# Editing a minibinder against an MBL fold metallo-hydrolase

The target is an MBL fold metallo-hydrolase from Actinomycetota, possibly a single domain: MSDSDRLYFRQLLSGRDFAVGDMIAAQMRNFAYLIGDRQTGDCVVVDPAYAAGDLVDRLEADDMHLSGCW

The starting binder is: SLSEEEILKRRAEQKKEVEKEIGKRPRLLENFRKFSGKVVPLIFLENASDEIVEEFKSVIKKRNPGVEIIEIRAKSPKDAVKKLAEVLESQ

Modelled complex:
Amino acid sequence: MSDSDRLYFRQLLSGRDFAVGDMIAAQMRNFAYLIGDRQTGDCVVVDPAYAAGDLVDRLEADDMHLSGCW
Amino acid sequence: SLSEEEILKRRAEQKKEVEKEIGKRPRLLENFRKFSGKVVPLIFLENASDEIVEEFKSVIKKRNPGVEIIEIRAKSPKDAVKKLAEVLESQ
């Protein structure tokens, strides 16, 4: 991984990519975004409408964390 | 509700818009460390219900009781990047 490849960026569709099994999330079809720095692991979430724990768990699985949470 | 094809098209268009906005700000990622250990920025679109926002804050506080949460409201995911950068520059 080069130094220029620092961006951690995920676009997640509710009901498909996270909040799987939540029928409301599947109907609403919201996009959440994860924007992070691979070098530090710091990540910010945009418009997380459903399943907050699921999103946090996904960050941990990718060796990332919400900025401010260590 | 939108068809699968329409969702995929919207997904690709919005993803490109957000990536482009991030690319305009080469120091954005470095500045995330200004939040480190103290502050969690949570960004919601303006139409997000208070119930959903408070539920998310509750999950964060349960995991990290001592953090401060900054709620940012944005008109779009592109606007969210702009507002996040503005908050970081004001630190």

Every structure and binding outcome here is computed, not measured.

## 1. R10M and F32Y

How do R10M and F32Y affect predicted affinity? They have no discernible effect. In the binder's first helix, M10 rests against target F31 as arginine did. In its second, Y32 keeps phenylalanine's contacts with target I35, D42 and V44, but trades a backbone hydrogen bond with S67 for one with I35. The starting binder remains the working design.

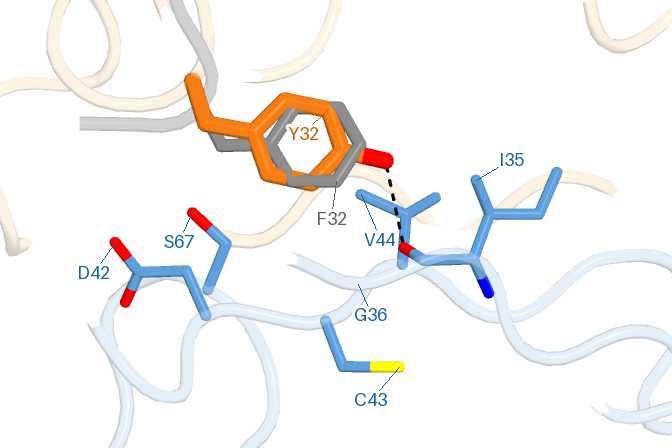
F32Y near target I35, D42, V44 and S67, with the old side chain gray, the new one orange and target residues blue. Here and below, any dashes link polar atoms that lie close in one sampled model; the text goes by what most predictions agree on, which may be fewer bonds.

## 2. I43V

Is the I43V variant predicted to bind more strongly? No, about as well, so it is set aside. On the binder's strand, valine still meets target V46 and pairs backbones with D47, now also with V45. Both side chains are branched and suit strands, which may explain the tolerance.

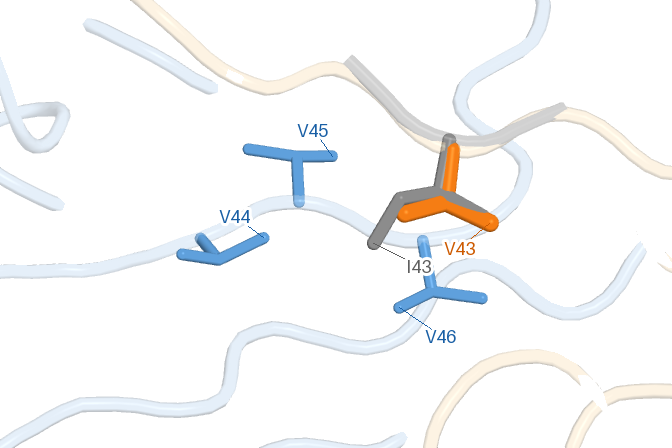
I43V beside target V44, V45 and V46.

## 3. L2V and A48T

If we make L2V and A48T, do we lose predicted affinity? No, it holds, and the working design stays. Near the binder's N-terminus, V2 gives up leucine's backbone hydrogen bond to target R29. Loop residue 48 only grazes target D47 as either alanine or threonine.

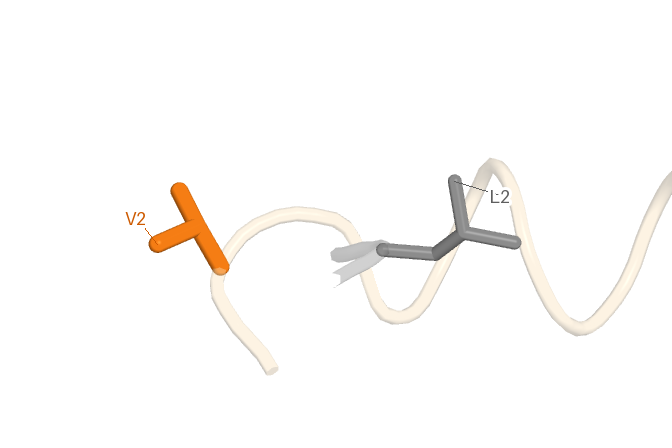
L2V, with the old binder overlaid on the new pose and no target residue near enough to draw.

## 4. R11E

Could you check whether R11E makes a better binder? Yes, it is predicted to be better. Arginine, in the binder's first helix, formed a salt bridge with target D17 and hydrogen bonds with Q11. Glutamate keeps a backbone bond to target Q11 and contact with F31, but bridges to R16 instead. That pairing plausibly outweighs sitting near the like charge of D17. This variant becomes the working design.

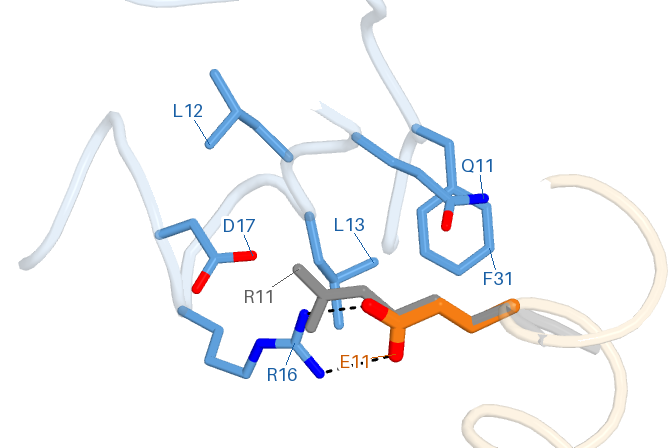
R11E among target Q11, R16, D17 and F31.

## 5. K15R

Would K15R impair recognition of the target? No, predicted recognition stays steady. Both long, positive side chains lie against target F9 from the binder's first helix, so little changes. The working design keeps K15.

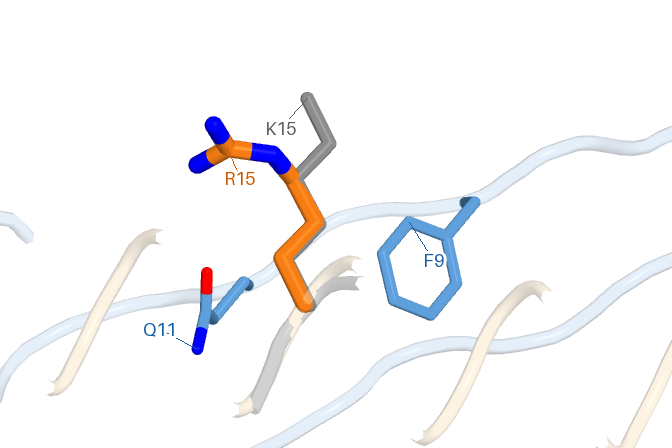
K15R beside target F9 and Q11.

## 6. R33Q and V39M

Is it true that the variant with R33Q and V39M binds less tightly? No, modelled binding is roughly equal. In the binder's second helix, Q33 loses arginine's contact with target T40. On its strand, M39 makes backbone hydrogen bonds to target S67 and G68, which valine only brushed. These bring no net gain, and neither edit is kept.

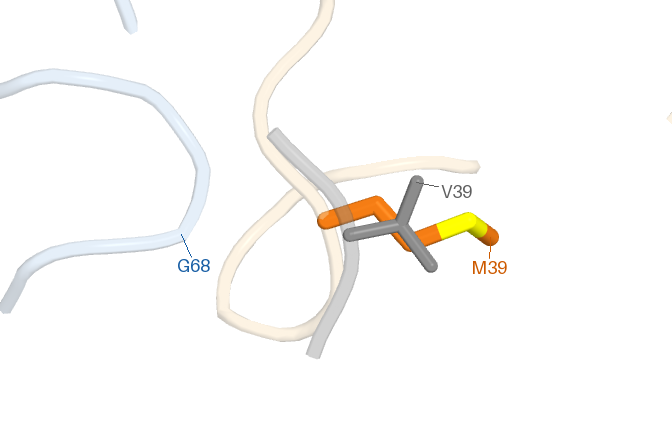
V39M beside target G68.

## 7. L2N

What does L2N do to predicted affinity? Nothing discernible. Like valine earlier, asparagine loses the backbone bond to target R29, suggesting that this end of the binder contributes little. L2 stays.

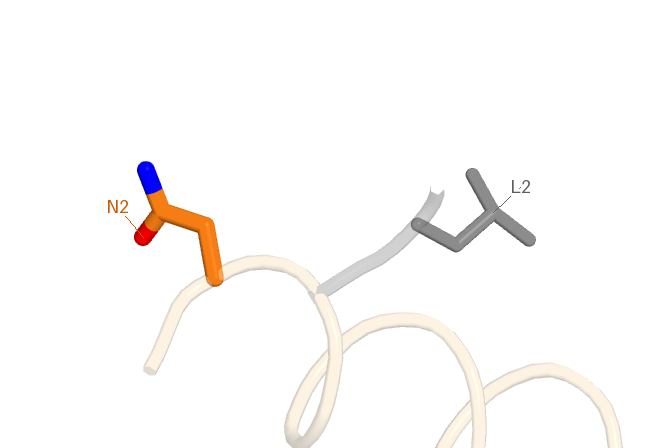
L2N, with the old binder superimposed on the new pose and no target residue close enough to show.

## 8. E4D and L8T

Do E4D and L8T make a stronger binder? No, it is expected to bind about as well. In the binder's first helix, the shorter D4 preserves the salt bridge that E4 makes with target R29 in the working design. T8 loses only a glancing contact with target R16. Neither is carried forward.

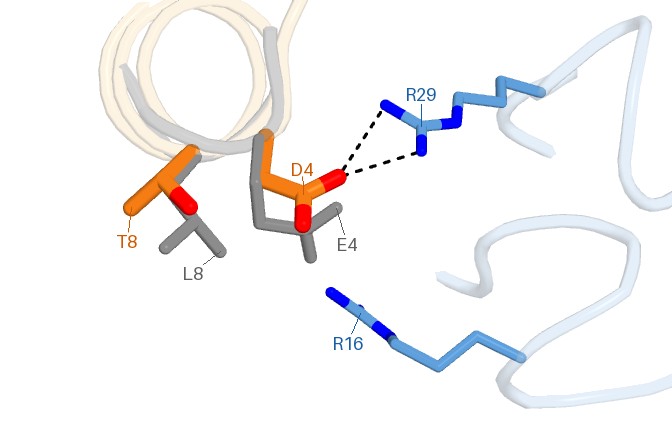
E4D and L8T with target R16 and R29.

## 9. K38E

Does K38E cost us affinity? No, predicted affinity is kept. Lysine in this binder loop hardly reaches target G68, while glutamate pairs with it backbone to backbone. Neither charge has an evident partner, and the working design is unchanged.

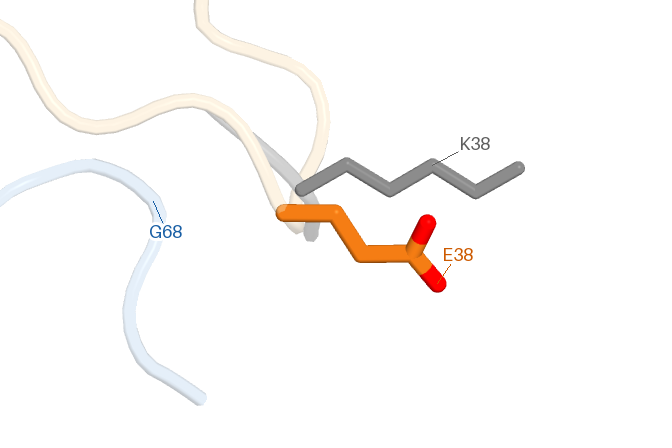
K38E next to target G68.

## 10. P26Y and F32W

Is the version with P26Y and F32W a better binder? No, it is predicted to be poorer and is dropped. Binder loop residue 26 has no lasting target contact before or after. F32 nestled against target I35, G36, D42 and V44, but W32 holds none of these. Tryptophan may be too bulky where tyrosine fitted, though losing the proline could also matter.

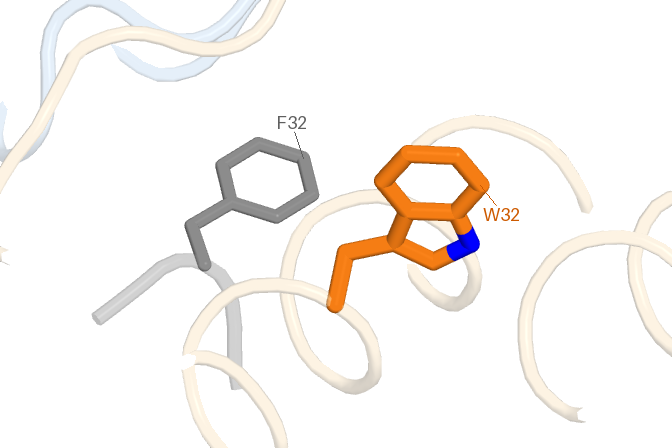
F32W, with the old binder laid over the new pose and no target residue within drawing range.

## 11. E11Y and L29F

Would E11Y with L29F impair recognition? Yes, the prediction is worse, so both are discarded. Binder Y11 still touches target Q11 and F31 but cannot form the salt bridge to R16. In the second helix, F29 keeps leucine's contacts with target R6, L7 and D37 and adds G36, while binder F32 loses hold of target I35 and G36. Either the missing charge or crowding could be responsible.

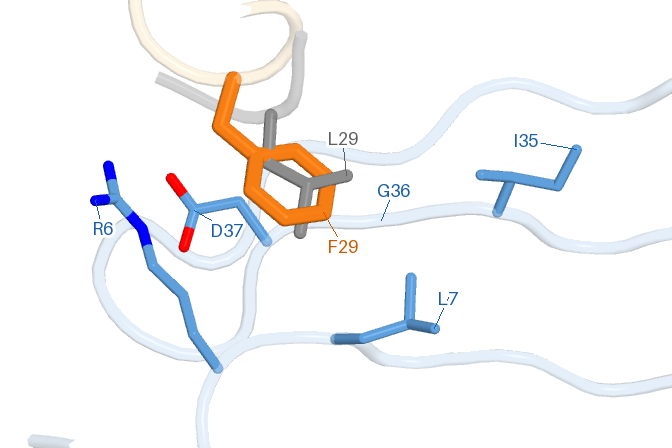
L29F near target R6, L7, G36 and D37.

## 12. Q14E and A80Q

Is it true that Q14E with A80Q loosens binding? No, this variant is predicted to bind more tightly. In the binder's first helix, E14 keeps glutamine's hydrogen bond to target Y33 and also leans against that residue. In the fourth helix, A80 touched only target V46, whereas the longer, polar Q80 also hydrogen bonds to D47 and its backbone. Either edit could supply the gain, and both join R11E in the working design.

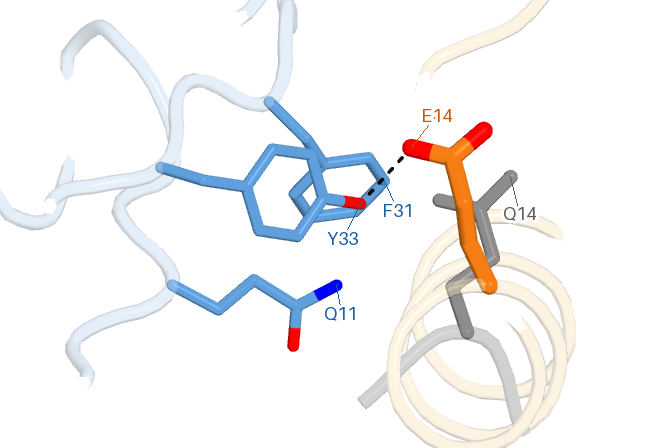
Q14E with target Q11, F31 and Y33.

## 13. E11D and G37L

How do E11D and G37L affect predicted affinity? It falls sharply, and both are rejected. The complex cannot be modelled reliably, so the new contacts are unknown. Binder E11 bridged to target R16, and loop residue G37 paired backbones with target S67. Aspartate may be too short, or the loop may need glycine's flexibility.

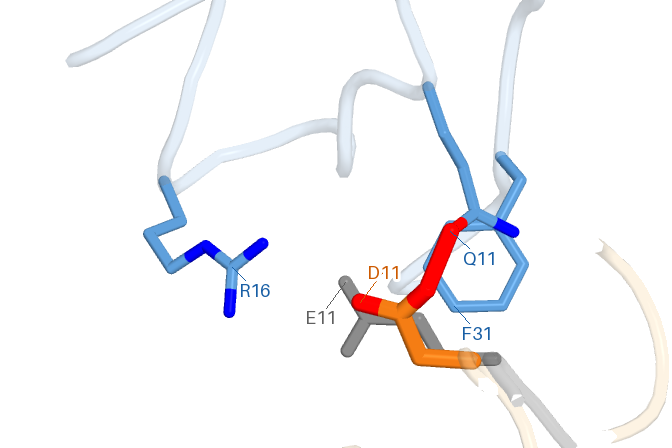
E11D with target Q11, R16 and F31.

## 14. R33I

Is the R33I variant a stronger binder? No, it is predicted to be far weaker, so R33 stays. Arginine here only skims target T40, while isoleucine presses against D37 and T40. Meanwhile, binder G37 and V39 lose backbone bonds to target S67 and G68. Since polar glutamine was tolerated alongside V39M, a branched, greasy side chain at this polar patch may be displacing the following loop.

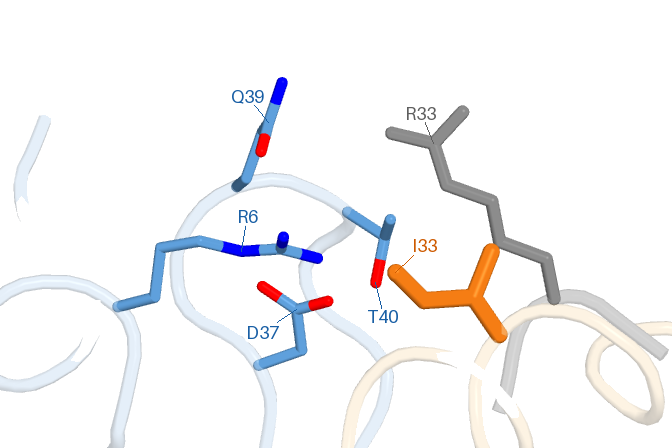
R33I near target R6, D37, Q39 and T40.

## 15. E14V and Q80Y

If we make E14V and Q80Y, do we lose predicted affinity? Yes, a great deal, and neither is kept. Binder V14 touches target F9 and Y33 but cannot hydrogen bond to Y33 as glutamate did. Y80 meets target Y33 and V46 but gives up glutamine's bonds to D47. Binder E11 also loses its bridge to target R16. The added nonpolar contact apparently cannot replace these polar links.

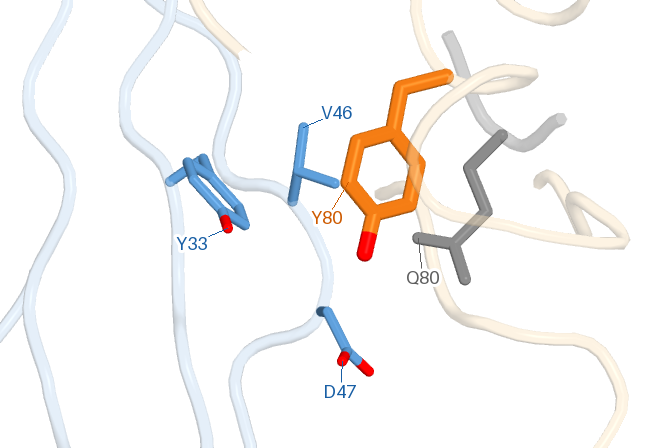
Q80Y among target Y33, V46 and D47.

## 16. I7N and F56Y

Do I7N and F56Y improve on the working design? No, the predicted binding is much poorer, and both are dropped. In the binder's first helix, I7 lay against target L13 and R29, but polar N7 scarcely reaches R29. In the third, Y56 keeps phenylalanine's contacts with target P48 and A52, leaves V45, reaches A49 and L55, and bonds to the Y50 backbone. Lost hydrophobic contact is a plausible cause, though neither edit is tested alone.

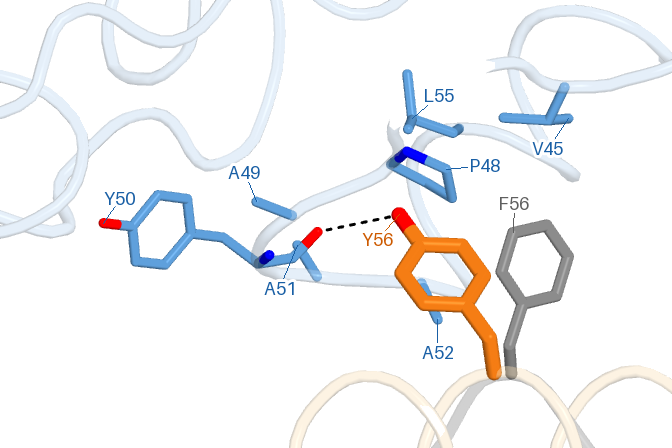
F56Y with target V45, P48, A49, Y50, A52 and L55.

## 17. E11A and L84I

Would E11A with L84I impair recognition? Yes, severely in the prediction, so the working design stands. No trustworthy model of the complex emerges. Alanine cannot reproduce binder E11's salt bridge to target R16, while L84, in the fourth helix, only grazed target V44. The lost bridge is a reasonable suspect, but isoleucine could also disturb the binder's fold.

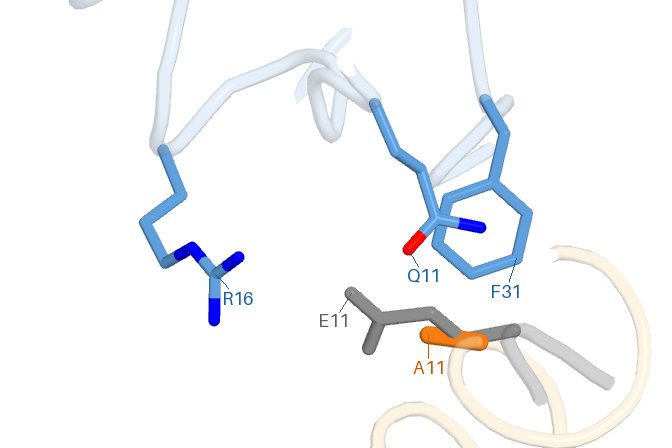
E11A with target Q11, R16 and F31.

## What the target wants from a binder

The best design carries R11E, Q14E and A80Q and is predicted to bind far better than the start: SLSEEEILKREAEEKKEVEKEIGKRPRLLENFRKFSGKVVPLIFLENASDEIVEEFKSVIKKRNPGVEIIEIRAKSPKDQVKKLAEVLESQ

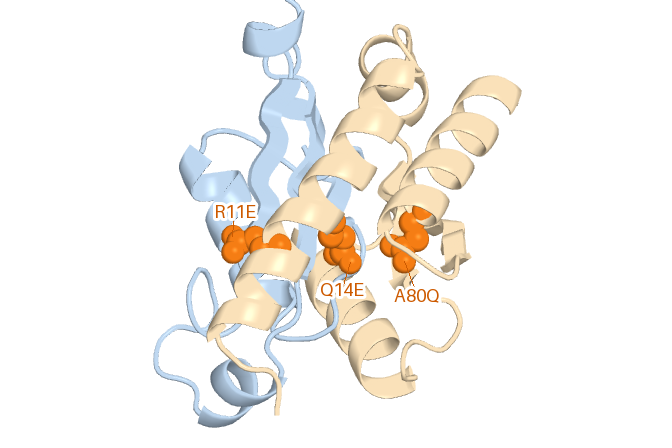
The final complex, with the target pale blue, the binder pale orange and side chains changed from the start as orange spheres.

The predictions favor glutamate at binder position 11, facing target R16. It is the only gain traced to a single edit, and every variant replacing it fares worse, though always with a second edit. They also favor hydrogen-bonding side chains at binder 14 and 80, with glutamate and glutamine reaching target Y33 and D47.

Hydrophobic residues carry much of the remaining modelled interface. Binder I7 meets target L13, binder V18 and I22 cover target F9, and binder F56 lies against target P48 and A52. Binder 32 accepts phenylalanine or tyrosine beside target I35 and V44. Backbone bonds tie binder 37 and 39 to target S67 and G68, and binder 43 and 45 to target D47. Binder positions 2, 15, 38 and 43 tolerate the substitutions tried.

The predictions argue most clearly against isoleucine at binder 33. Paired edits also suggest avoiding tryptophan at 32, leucine at 37, asparagine at 7, and replacements that strip the hydrogen bonds from 14 and 80.